Shaping a nanobody against a streptococcal DUF1934 protein

The target is a DUF1934 domain-containing protein from Streptococcus. The binding site is mostly beta strands, mixing hydrophobic and polar side chains, with adjoining loops.

Target sequence: MKLQLTNHIRFGDETEIIQEIHDCEWREKGGYQYLIYQNTDKEKVVIKYNETELTMSRFSNPQSIMKFFAGKKVLIALPTPMGVQQFLTDTSHYHLDCSCQKLDLHYHLLQAQTEMLFASYHLELSWD

Starting nanobody: EVQLQASGGGFVQPGGSLRLSCAASGATGLIIAMGWFRQAPGKEREFVSAILTAESSDHYYADSVKGRFTISRDNSKNTVYLQMNSLRAEDTATYYCAWLRLGSLGSFSLYWGQGTQVTVSS

Structure prediction before any mutation:
């Protein structure tokens, strides 16, 4: 099974399109679906999702977890060399098409204390 | 792939100064910070200093180096510098530069360069 990830990212005045294709495993358990793959750094990545939420766990050292909920701001903590930094994911668009095996996710990453914009994302996932 | 090369290390007496530089080659998009880490023999790698690439260019320092070390970068975003003043024996370590990159889902990744040795001894 192949996972295709395309993300249009805006950070300050910079914009970038990231495209990734990974061999992945798909699983279903407990009302959630899972996409499991290894990234280019040979780290395990688990994308856990349903119709309203998505959690990405990257098994780096330390572990990195991104969490999204449709139409809501979600507090997350990201490890950095300068300490753990708190952000909000602010999800404006979340669309899962199970028949086409596609997921569209639009979100902002905001600084938690100020809610100032850090970066903007238009993420598309497809698997077949 | 980004490749990082640190240079400027050497042997210096206590109280002396050194300036490290780190140059990058390859793709540099989505870099949000550049910085320095060090590792002494038998110890864990530790944070030294970082500078953000955003317009504010905020500077960060470990408590152990504040007031003695100064981080800077050039306008091209391809080189970061560490000016080390008032060096002490405990500053002896291999110094590594690192770039903090924004990942595809908003998490962060570090890219490491080859180290440069700094030795502070009388």
């Amino acid at each position: 099974m192949k996972l295709q990830l395309t993300n249009h990212i805006r950070f300050g005045d910079e914009t970038e399109i990231i495209q990734e294709i990974h061999d992945c495993e798909w699983r279903e358990k407990g009302g959630y679906q899972y996409l499991i793959y290894q990234n280019t750094d040979k780290e395990k990545v688990v994308i856990k999702y349903n119709e309203t939420e998505l959690t990405m766990s990257r098994f780096s050292n330390p572990q990195s977890i991104m969490k999204f909920f449709a139409g809501k701001k979600v507090l997350i903590a990201l490890p950095t060399p300068m300490g753990v930094q708190q952000f909000l994911t602010d999800t404006s668009h979340y669309h899962l098409d199970c028949s086409c095996q596609k997921l569209d996710l639009h979100y902002h990453l905001l600084q938690a204390q100020t809610e100032m914009l850090f970066a903007s994302y238009h993420l598309e996932l497809s698997w077949d | 792939e980004v490749q990082l090369q640190a240079s400027g290390g050497g042997f210096v007496q206590p109280g002396g100064s050194l300036r490290l530089s780190c140059a990058a080659s390859g793709a540099t998009g989505l870099i949000i910070a550049m910085g320095w880490f060090r590792q002494a023999p038998g110890k864990e790698r530790e944070f030294v200093s970082a500078i953000l690439t955003a317009e504010s260019s905020d500077h960060y320092y470990a408590d152990s180096v504040k007031g003695r070390f100064t981080i800077s970068r050039d306008n091209s975003k391809n080189t970061v510098y560490l000016q080390m003043n008032s060096l002490r024996a405990e500053d002896t370590a291999t110094y590594y530069c690192a770039w903090l990159r924004l990942g595809s889902l908003g998490s962060f990744s570090l890219y490491w360069g080859q180290g440069t040795q700094v030795t502070v001894s009388s």

Residues are numbered sequentially along each chain, without an antibody numbering scheme. Every structure and binding outcome here is computed, not measured. Each variant is built on and compared with the best so far, the working design, and every swap is in the nanobody.

Problem: A54 in CDR2 has no steady contact with the target. What does A54L do?

Solution: Predicted binding is about the same. The leucine reaches target F11 and F118, but the added hydrophobic contact brings no clear benefit, and the swap is dropped.

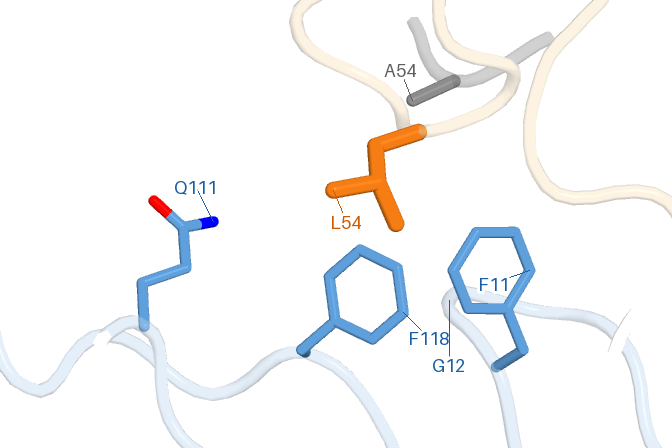
A54L near target F11 and F118, with the old side chain gray, the new one orange and target residues blue. The close-ups each come from a single predicted structure, whose polar contacts are dashed; the text counts only contacts that most of the models share.

Problem: T53 in CDR2 grazes target F11, and L102 in CDR3 packs against it. How does T53V+L102N fare?

Solution: The pair leaves predicted stability essentially unchanged and is not kept. V53 has no steady partner, while N102 lies against target I9 and hydrogen-bonds to target Y121, perhaps offsetting the lost leucine packing.

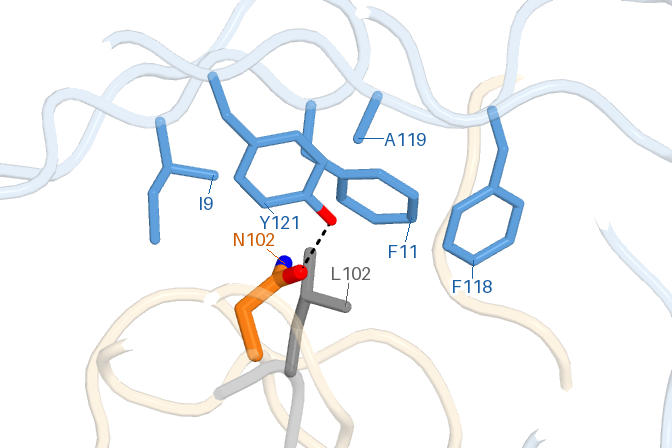
L102N among target I9, F11 and Y121.

Problem: A33 in CDR1 makes no lasting target contact. What happens with A33R?

Solution: The variant is predicted to bind more weakly and is dropped. The arginine meets target F11 and forms a salt bridge with target E16, but the pose shifts, taking L30 off target I9 and E16, and I32 off F11. The rearrangement may cost more than the charge pair returns.

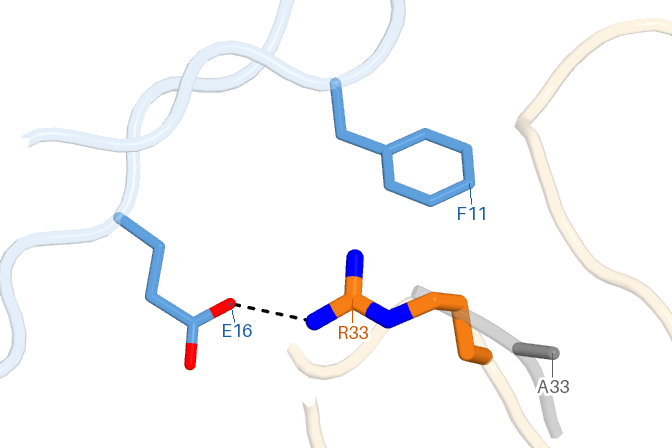
A33R with target F11 and E16, the old binder laid onto the new pose.

Problem: L110 in CDR3 rests on target P81. What comes of L110N?

Solution: Predicted binding holds level, and leucine stays. Asparagine rests on the same proline, suggesting that this contact does not require a hydrophobic side chain.

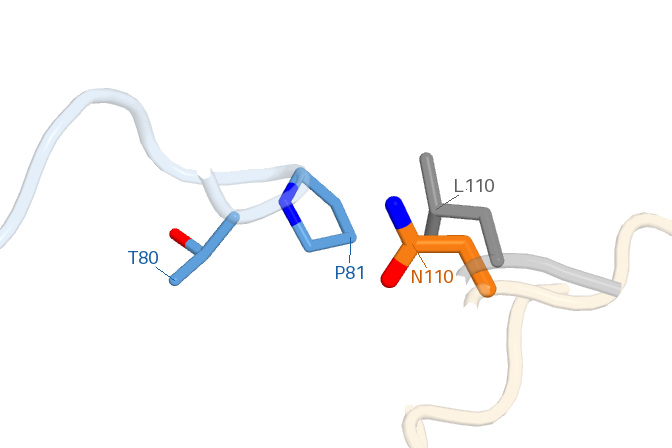
L110N beside target T80 and P81.

Problem: In CDR3, L100 packs against target P81 and S109 brushes target R58. What about L100Y+S109W?

Solution: These swaps are predicted to destabilize the complex and are discarded. Y100 keeps the proline contact, and W109 only skims target T40 and D41. Elsewhere, CDR3 loses contacts with target F11 and M66 and a backbone hydrogen bond to target Y107. The added bulk may disturb the loop, though neither swap can be blamed alone.

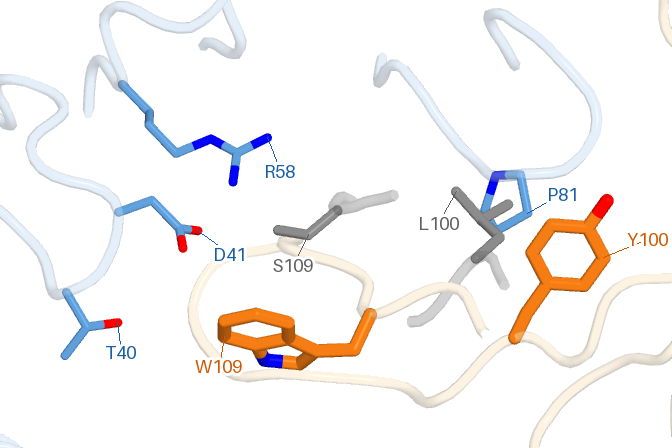
L100Y+S109W with target T40, D41, R58 and P81.

Problem: G29 in CDR1 lightly touches target E16, as S109 does target R58. What does G29S+S109I change?

Solution: This variant is predicted to bind more tightly and becomes the working design. In a shifted pose, S29 packs against target F11 and hydrogen-bonds to target E14, L30 gains target F11 and F118, and I32 reaches target Q85. I109 has no steady contact. A better seated CDR1 is a plausible cause, but either swap could contribute.

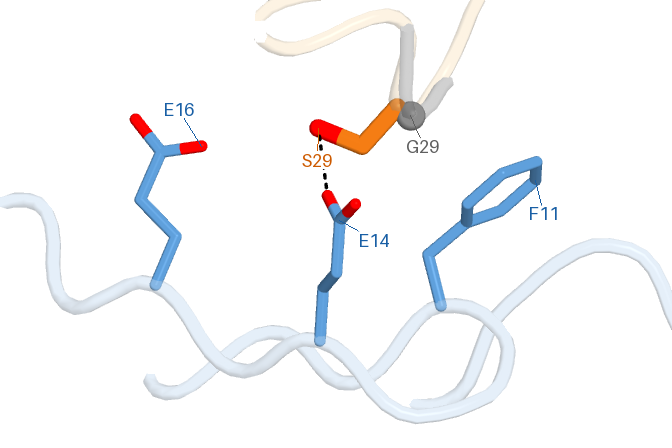
G29S with target F11, E14 and E16, the old binder laid onto the new pose.

Problem: S107 in CDR3 now just grazes target R58. How does S107N do?

Solution: Predicted binding is far weaker, so serine stays. Asparagine scarcely touches target R58 and M66, while the pose shifts, pulling S29 and L30 off target F11, and L30 off target F118. That lost packing may matter, but the local contacts do not explain the shift.

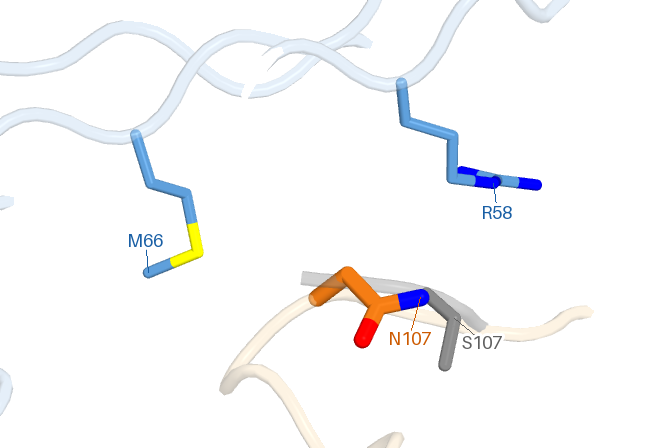
S107N near target R58 and M66.

Problem: F108 in CDR3 lies against target T80 and P81. What is the effect of F108Q?

Solution: The swap is predicted to stabilize the complex and joins the working design. Glutamine keeps the contact with target T80 and hydrogen-bonds to the backbone of target P79. Its amide probably suits this spot because it can satisfy a backbone group, which a phenyl ring cannot.

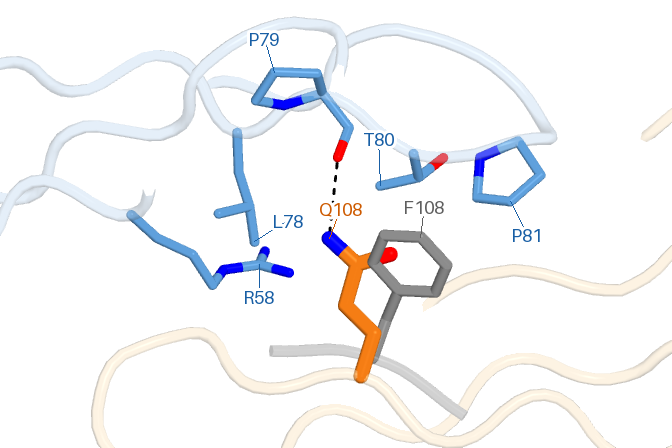
F108Q with target P79, T80 and P81.

Problem: L105 in CDR3 nestles against target M56, F68 and L123. What follows from L105T?

Solution: Little changes in predicted binding, and the swap is set aside. Threonine loses target F68 but retains M56 and L123, which may be the contacts that count.

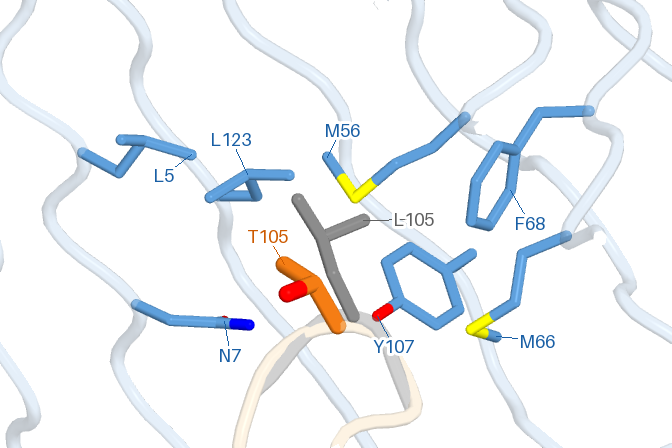
L105T among target M56, F68 and L123.

Problem: A33 now sits against target M82. What does A33R do in this setting?

Solution: The variant is predicted to bind far more weakly and is dropped. No reliable pose emerges, so there are no new contacts to interpret. Arginine may be hard to accommodate among these particular neighbors.

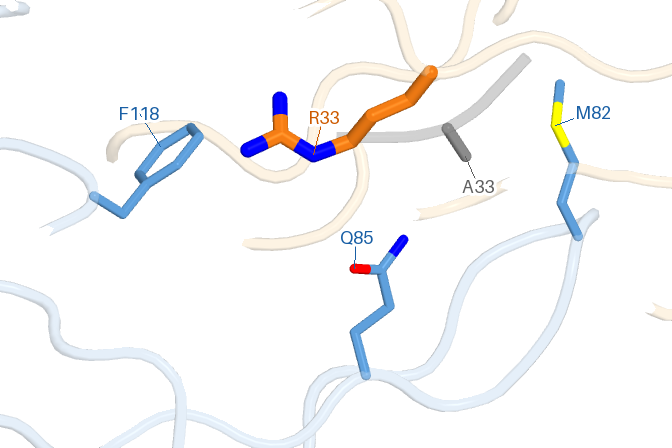
A33R near target M82, Q85 and F118, the variant laid onto the earlier design's pose.

Problem: L30 packs against target I9, F11 and F118, while S104 in CDR3 hydrogen-bonds to target N7 and touches target I18. How does L30I+S104E turn out?

Solution: The pair is predicted to destabilize the complex severely and is discarded. The binding pose is too uncertain to read. Isoleucine's branching could spoil the packing, or glutamate could be too large or repelled by nearby target E20, but the effects cannot be separated.

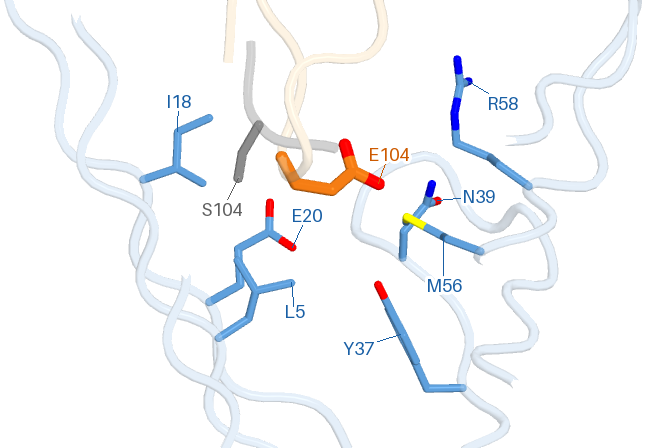
S104E near target I18, E20 and R58.

Problem: I32 contacts target Q85 and F118, and A98 in CDR3 brushes target M82. What does I32V+A98S bring?

Solution: Predicted stability is much as before, and neither swap is kept. Valine preserves the packing, though not the backbone hydrogen bond to target Q85, and serine still only brushes target M82. A smaller hydrophobic residue seems adequate at 32.

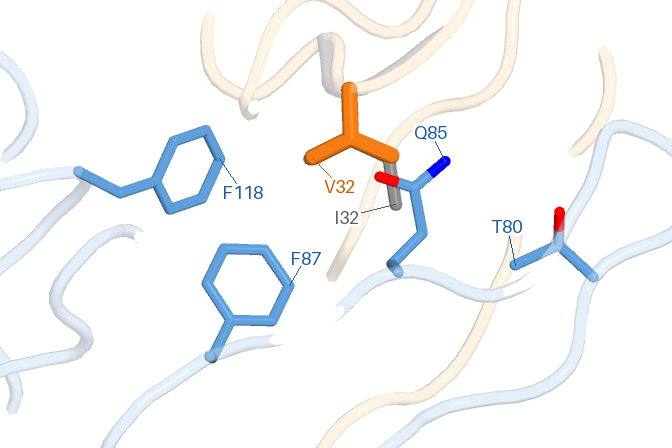
I32V with target Q85, F87 and F118.

Problem: R101 in CDR3 forms a salt bridge with target E16, and S104 contacts target N7 and I18. What about R101K+S104T?

Solution: The variant is predicted to bind about equally well, leaving the working design unchanged. Lysine keeps the salt bridge and threonine the hydrogen bond to target N7, probably because each preserves the relevant chemistry.

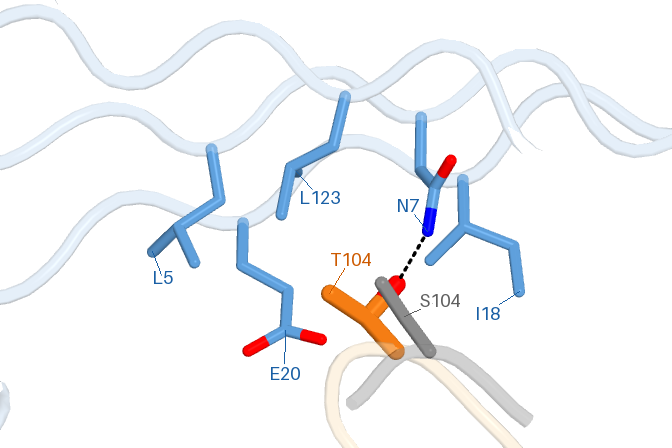
S104T near target N7 and I18.

Problem: L105 still sits on target M56, F68 and L123. How does L105M compare?

Solution: There is no clear change in predicted binding, so leucine remains. Like threonine, methionine contacts target M56 and L123 without F68, suggesting a patch that accepts several shapes.

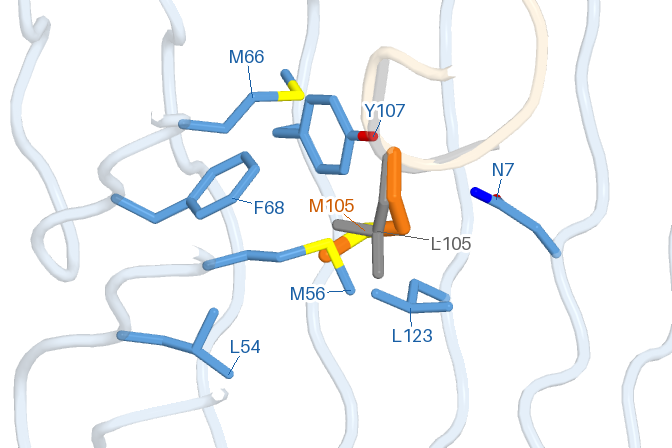
L105M among target M56, F68 and L123.

Problem: E55 in CDR2 sits at the fringe of target Q111 and Q113. What happens with E55M?

Solution: It is predicted to bind more weakly, and glutamate stays. Methionine merely grazes target V84, and Q108 loses its packing on target T80. Such faint contacts at 55 do not readily explain the decline.

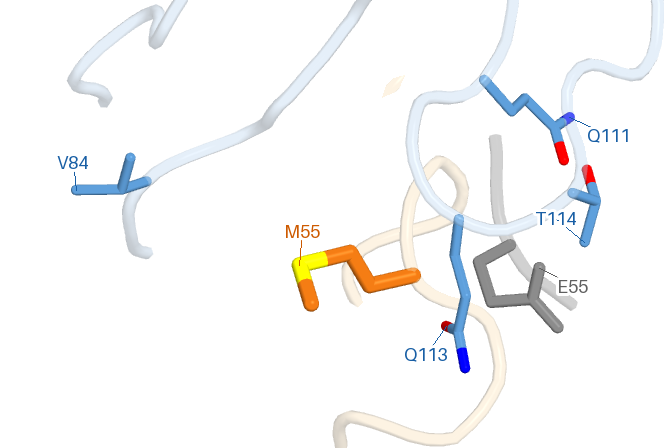
E55M with target V84, Q111 and Q113.

Problem: L52 in CDR2 leans on target Q85. What does L52N do?

Solution: The complex is predicted to be more stable, and the swap enters the working design. Asparagine hydrogen-bonds to target Q85, likely a better match for that amide than leucine. Nearby, Y60 gains a hydrogen bond to the backbone of target V84 and E55 settles on target M116, although I32 loses its backbone bond to Q85.

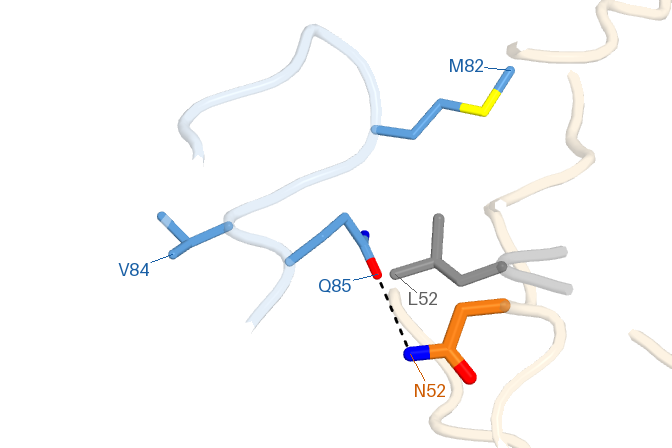
L52N beside target M82, V84 and Q85.

Problem: A33 touches target M82, and S107 remains at the edge of target R58. How does A33R+S107R fare?

Solution: Predicted binding is roughly unchanged, and the pair is not adopted. R33 hydrogen-bonds to target Q85 and the backbone of target M82 and V84, while R107 forms a salt bridge with target D41. Losses, including the bond from N52 to Q85, may cancel these gains. Either N52 or R107 could explain why arginine at 33 is tolerated here.

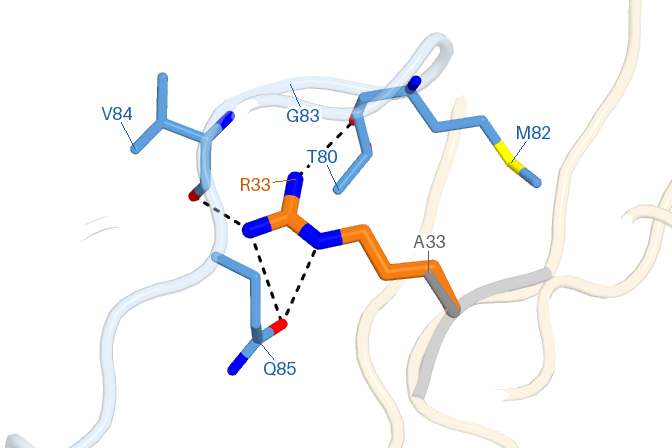
A33R with target M82, G83, V84 and Q85.

Problem: E55 packs against target M116, and S104 hydrogen-bonds to target N7. What results from E55D+S104A?

Solution: The variant is predicted to bind more weakly and is dropped. The shorter aspartate loses target M116 and only skims target Q113. Alanine still touches target I18 but has no hydroxyl for N7. Either loss could be responsible.

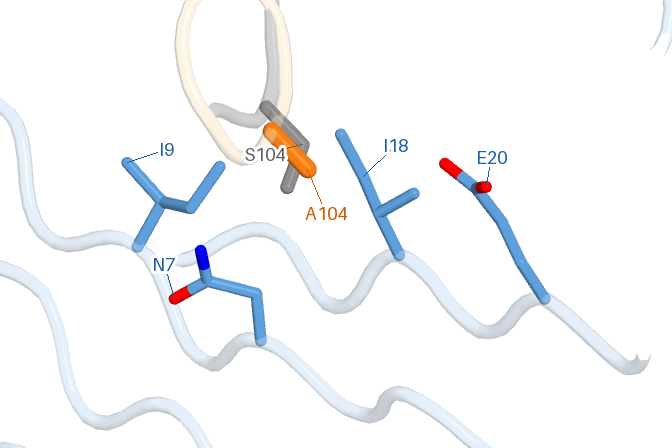
S104A near target N7 and I18.

The best design carries G29S+L52N+F108Q+S109I. It is predicted to bind far more tightly than the starting nanobody, with a confidently modelled interface.

Final sequence: EVQLQASGGGFVQPGGSLRLSCAASGATSLIIAMGWFRQAPGKEREFVSAINTAESSDHYYADSVKGRFTISRDNSKNTVYLQMNSLRAEDTATYYCAWLRLGSLGSQILYWGQGTQVTVSS

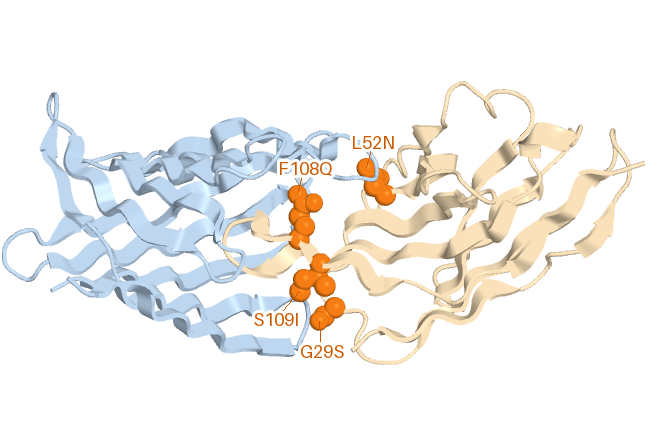
The final complex, with the target pale blue, the binder pale orange and side chains that differ from the start as orange spheres.

The predictions favor a binder that covers this target's hydrophobic patches and supplies polar partners beside them. Nonpolar side chains at binder positions 30, 32 and 102 cover target I9, F11, L78, F87 and F118. Position 105 meets target M56 and L123 with leucine, methionine or threonine, while F37, F47, L100 and L110 surround the target loop at P81 and M82.

The best supported polar choices are glutamine at binder position 108 for the backbone of target P79, and asparagine at 52 for target Q85. Serine at 29, facing target E14, is favored together with isoleucine at 109. The models also support keeping a small hydroxyl side chain at 104 for target N7, a positive charge at 101 for target E16, and glutamate at 55.

They argue against asparagine at 107, arginine at 33 as a lone swap, and the pairs L100Y+S109W and L30I+S104E. A new contact alone does not promise tighter predicted binding, especially when it displaces those already in place.